# A nanobody against a DUF2190 family protein

The surface this nanobody covers, on a DUF2190 family protein from Hyphomicrobiales, is made of short stretches of strand and their neighbouring loops. It mixes small polar side chains with leucines, a proline and a glutamate.

Target sequence: MTMKNFRQPGKTVTCTAPSGGVLSSQALAIGDLFGISAVTAAEGEPFELGIEGVYELPKAAGAIAEGVKVYWSSANGNVTTTASGNKLIGHAIGARADADTTANVRLSN

Starting nanobody: QVQLVESGGGLVQAGGSLRLSCAASGFPISNFRMYWYRQAPGKEREWVAAINPIGGNTEYADSVKGRFTISRDNAKNTVYLQMNSLKPEDTAVYYCYVFIGREYWGQGTQVTVSA

Numbering is sequential along each chain and follows no antibody scheme. At the start, the binder's CDR1 loop meets target L23, Q26, N76 and N78, while CDR2 lies against target A75, N76 and G77. CDR3 covers target E56, L57, P58, T101 and T102.

All structures and outcomes are computed rather than measured, with each change's effect inferred from a predicted complex. Each mutant makes one change to the working design, the best binder sequence so far.

## CDR3 beside the target's S25 strand

What happens when I100Y puts an aromatic ring into CDR3?

Result: The mutant is predicted to bind worse. I100 grazes target L23, S24 and S25, whereas the tyrosine version cannot be placed reliably. The larger, more polar side chain may fit poorly against this strand.

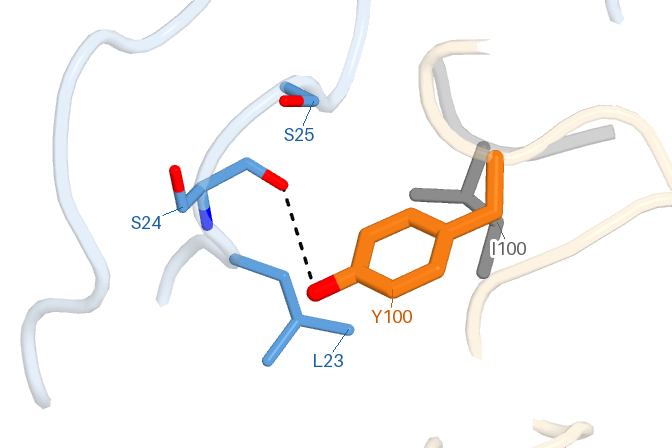
I100Y beside target L23, S24 and S25, with the old side chain gray, the new one orange and target residues blue. Each close-up shows one of several predicted models, with close polar atoms joined by dashes; a bond that most other predictions lack is treated as absent in the text.

How does G101P fare next door?

Result: It comes out far behind in the prediction. G101 lightly touches target S25, and with proline the binding arrangement becomes uncertain. Proline restricts the backbone and lacks an amide hydrogen, either of which could disturb a close approach to the strand.

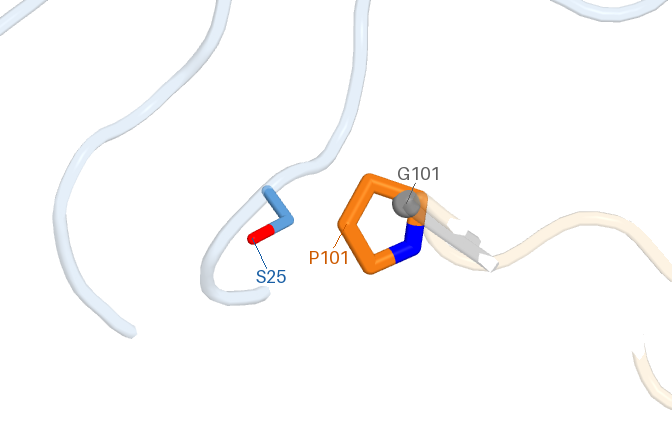
G101P with target S25.

## CDR1 and the patch around target P58

What does Y35Q do at the end of CDR1?

Result: The modelled interaction gets stronger, and Y35Q is carried forward. Y35 brushes target P58, while Q35 has no lasting contact. Binder E103 gains packing against target T102, although binder F27 and N52 lose theirs against target L23 and A75, respectively. Removing the ring may let CDR3 settle differently.

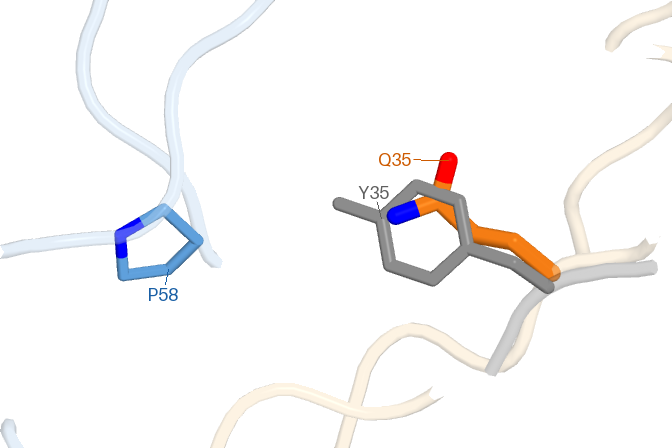
Y35Q with target P58.

Does S30G, which removes a small CDR1 side chain, matter?

Result: The prediction is about the same, so S30 stays. Neither residue makes steady contact with the target.

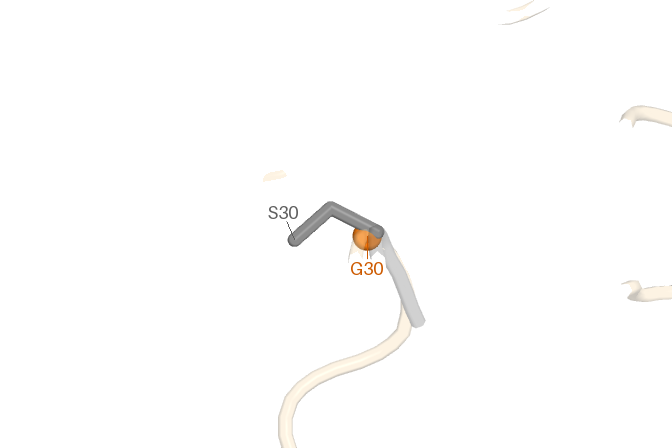
S30G, with no target residue near enough to draw.

What follows when F99L trades a CDR3 ring for a branched chain?

Result: Predicted binding is far worse. F99 rests on target E56, L57, P58 and T102, and the leucine mutant finds no dependable placement. Hydrophobic character alone seems insufficient on this patch.

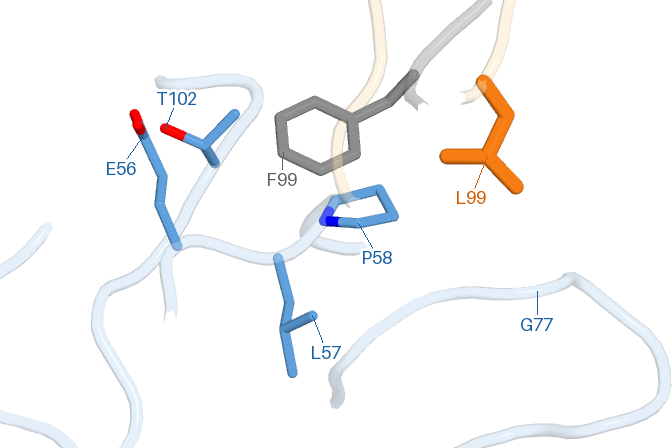
F99L among target E56, L57, P58, G77 and T102.

How does R33Q, removing a positive charge from CDR1, compare?

Result: It is far inferior by the score. In the working design R33 only skims target N76 and N78, yet with glutamine the complex is no longer modelled with confidence. Such light contacts do not explain so large a loss.

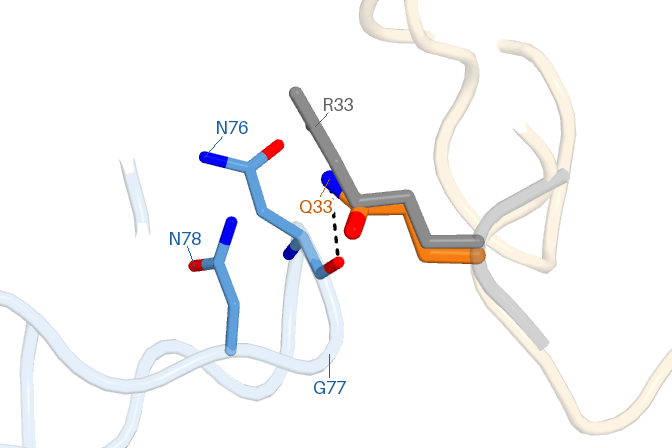
R33Q near target N76, G77 and N78.

## CDR1 near target L23 and Q26

What is the effect of adding a negative charge with G26D?

Result: The modelled interaction is essentially unchanged, and G26 stays. Both residues just reach target L23. Binder F27 regains its packing on that leucine, with no evident benefit.

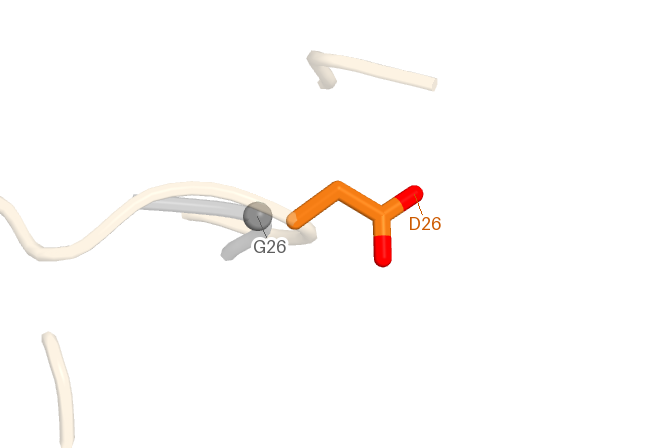
G26D, with no target residue close enough to appear.

And N31T, which swaps an amide for a short, branched alcohol?

Result: This mutant comes out ahead in the prediction, so N31T joins Y35Q in the working design. A faint contact with target G20 gives way to a faint one with target Q26, which does little to explain the gain.

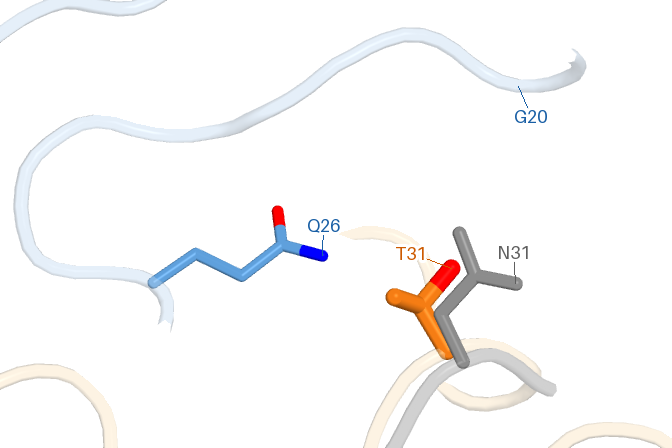
N31T with target G20 and Q26.

What does F27A do by trimming a ring to a methyl group?

Result: The change is expected to hurt. Both side chains only graze target L23, and binder I54 gains packing on target A75, so the contacts leave the loss unexplained. The ring may help support the shape of CDR1.

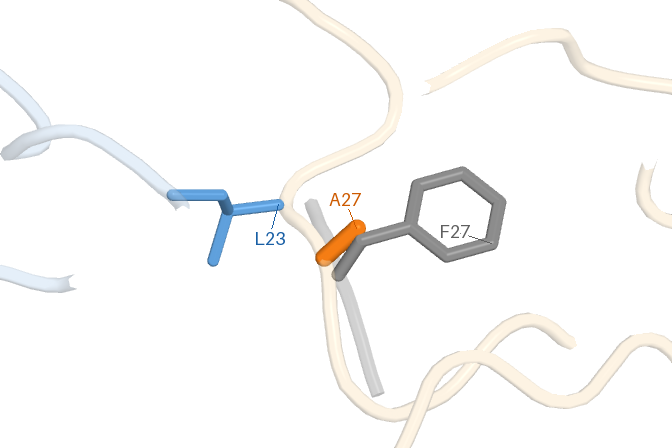
F27A beside target L23.

## CDR3 across the target's strands

How does the beta-branched side chain of F99I perform?

Result: The modelled interaction gets much weaker. I99 keeps target P58 and picks up T101, but loses the packing on E56, L57 and T102. As with leucine, an aliphatic chain apparently cannot replace the flat ring that spans these residues.

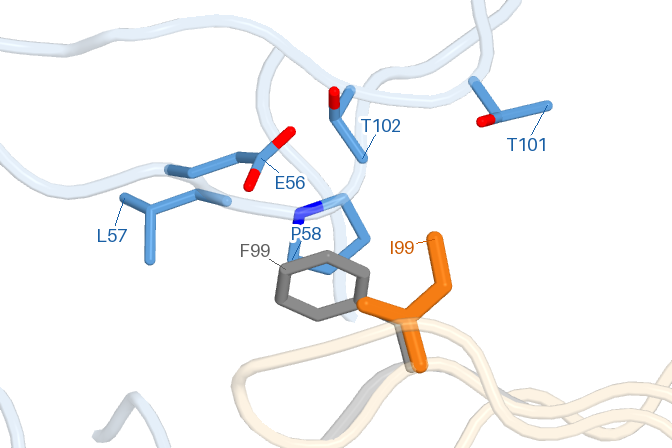
F99I among target E56, L57, P58, T101 and T102.

What if E103D keeps the charge but shortens the side chain?

Result: The mutant is predicted to bind far worse. E103 hydrogen-bonds to target T101 and lies against T102, while the aspartate version has no reliable bound position. The carboxylate probably needs glutamate's extra reach.

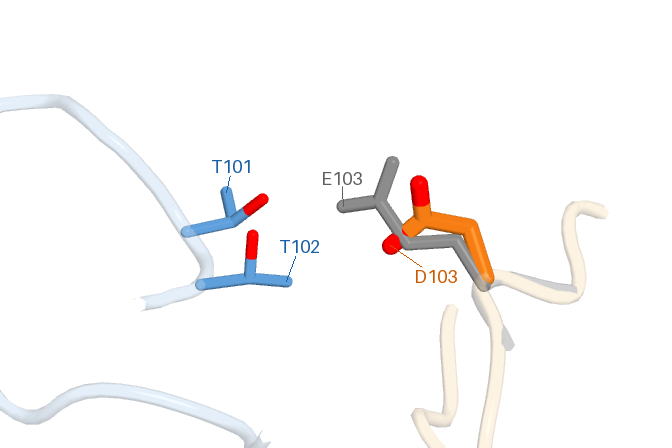
E103D laid onto the earlier design's pose, with target T101 and T102.

Where does the smaller, more polar I100T land?

Result: It falls behind in the prediction. T100 packs against target L23, replacing isoleucine's light touches on L23, S24 and S25. A hydroxyl may be a poor partner for that leucine, however close the contact.

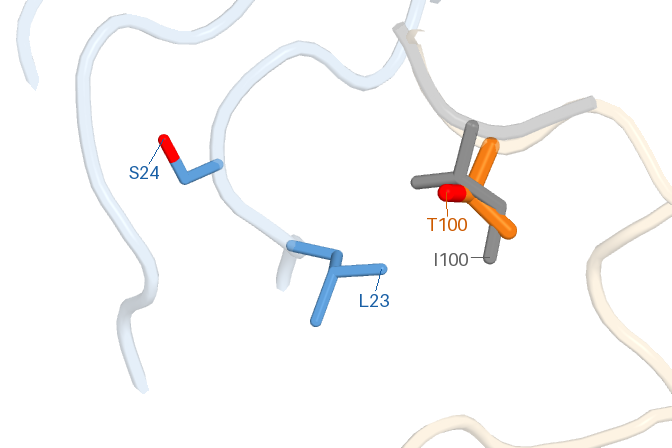
I100T beside target L23 and S24.

What about I100V, similar in shape to threonine but nonpolar?

Result: It is about level with the working design by the score, and I100 stays. Valine retains only the light contact with target L23. Taken with tyrosine and threonine, this suggests a preference for a modest aliphatic side chain.

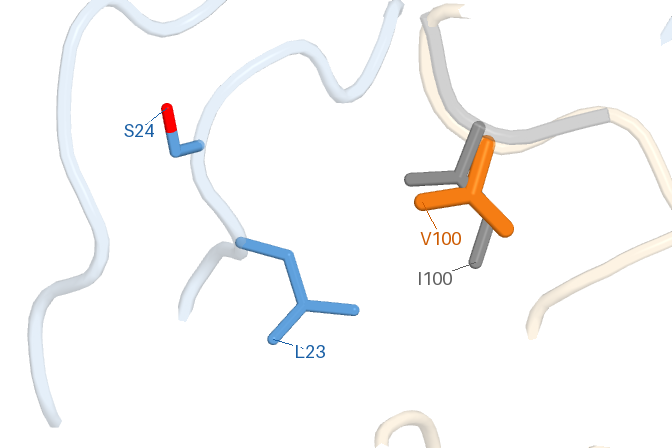
I100V beside target L23 and S24.

## CDR2 and the adjoining CDR1 and CDR3 contacts

What does G55S do by adding a side chain to CDR2?

Result: The mutant is predicted to bind better, and G55S enters the working design. Neither residue holds a steady target contact, and binder P53 loses its packing on target G77. The contacts do not account for the gain, though a shift in loop conformation might.

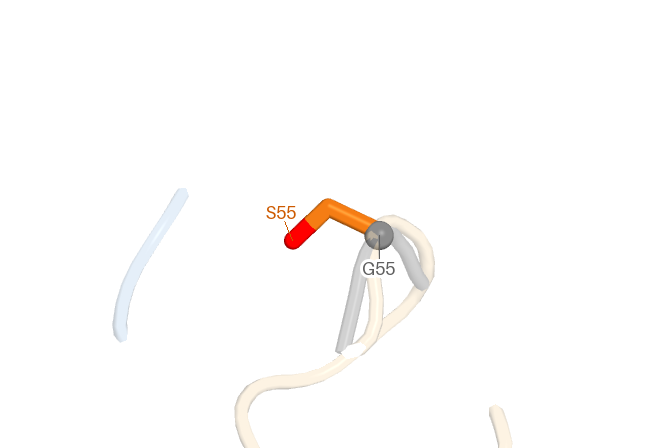
G55S, with no target residue within drawing range.

How does E103F, an aromatic ring in place of the CDR3 acid, fare?

Result: It is expected to hurt greatly. The hydrogen bond to target T101 and the packing on T102 both vanish, and F103 finds no stable partner. Binder P53 regains target G77, but that does not compensate. Together with E103D, this points to a need for both length and a polar tip.

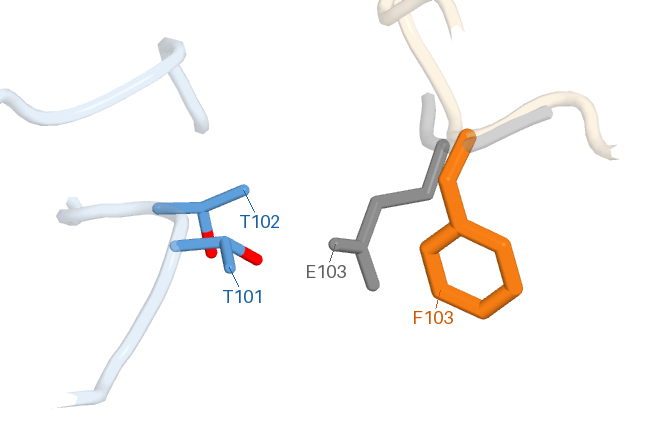
E103F with target T101 and T102.

What happens when F32H gives CDR1 a smaller, polar ring?

Result: The modelled interaction weakens sharply. In the working design F32 sits against target L23 and Q26, whereas the histidine mutant cannot be positioned with confidence. Histidine probably offers too little nonpolar surface there.

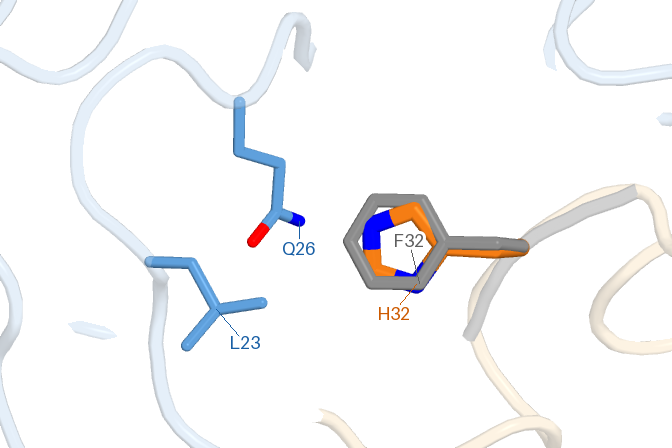
F32H with target L23 and Q26.

Does making CDR2 more polar with I54N alter anything?

Result: Predicted binding hardly moves, and I54 is retained. Neither side chain engages the target consistently, which may explain the tolerance.

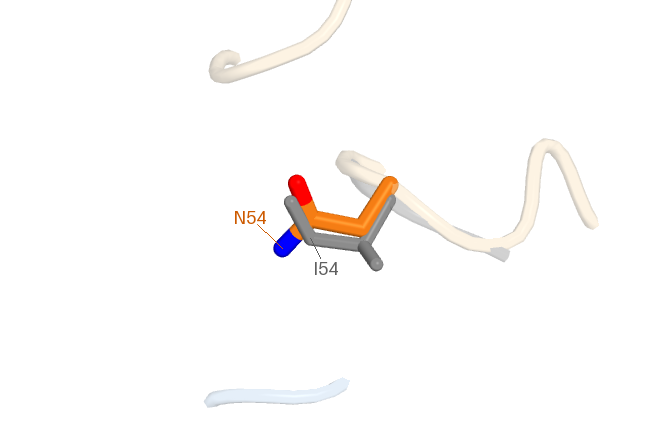
I54N, with no target residue close enough to show.

What comes of adding a hydroxyl to the CDR3 ring with F99Y?

Result: The mutant comes out far behind in the prediction. Y99 keeps the packing on target E56, L57, P58 and T102, and adds hydrogen bonds to the side chain and backbone of E56. However, binder E103 loses its packing on target T102. Accommodating the hydroxyl may displace CDR3, or stripping its water may cost more than the new bonds return.

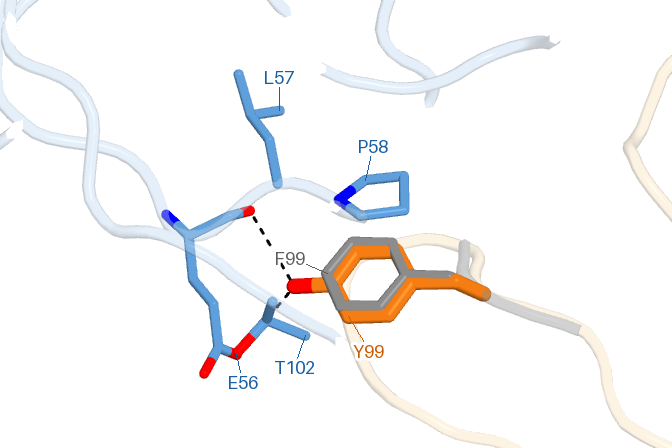
F99Y among target E56, L57, P58 and T102.

What is the effect of P53A, which frees the CDR2 backbone?

Result: It is far inferior by the score. P53 rests on target A75 and N76, while alanine keeps only N76. Binder S55 gains packing and a backbone-to-backbone hydrogen bond with target A75, but binder E103 no longer packs against target T102. Proline may hold CDR2 in a shape that suits the rest of the interface.

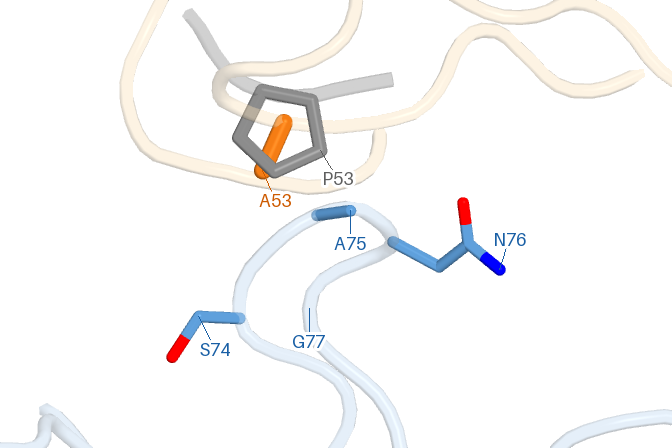
P53A beside target S74, A75, N76 and G77.

## The whole interface

The best design carries Y35Q, N31T and G55S. It is predicted to bind far better than the start, and its interface is modelled with confidence.

Final sequence: QVQLVESGGGLVQAGGSLRLSCAASGFPISTFRMQWYRQAPGKEREWVAAINPISGNTEYADSVKGRFTISRDNAKNTVYLQMNSLKPEDTAVYYCYVFIGREYWGQGTQVTVSA

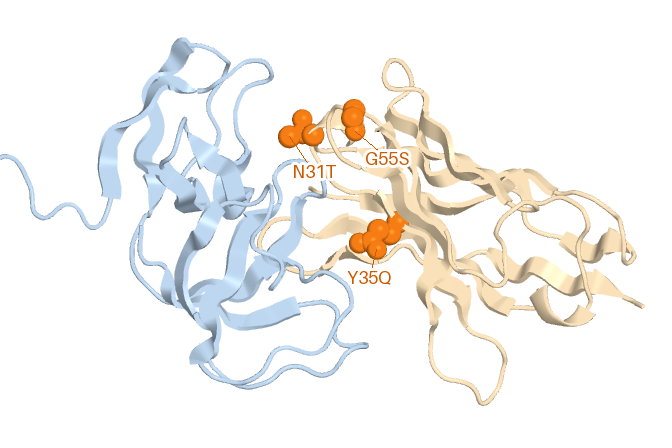
The final complex, with the target pale blue, the binder pale orange and side chains that differ from the start as orange spheres.

In the binder's CDR3, the predictions favor phenylalanine at 99 over target E56, L57, P58 and T102, and glutamate at 103 reaching target T101 and T102. They also favor isoleucine or valine at 100 beside target L23, and glycine at 101, whose backbone hydrogen-bonds to that of target S25 in the final design.

In the other loops, they favor F32 against target L23 and Q26, and P53 against target A75 and N76. Binder N52 hydrogen-bonds to target N76, but no mutant tests it. Binder R33 and F27 appear worth keeping despite their light contacts.

The predicted gains come from polar residues at binder positions 31, 35 and 55, which have little or no target contact. The predictions therefore favor exploring the margins while keeping the main contacts intact. They argue against replacing or hydroxylating the ring at 99, putting histidine at 32, shortening or removing the acid at 103, and placing a bulky or polar residue at 100. They also disfavor introducing proline at 101 or losing it at 53.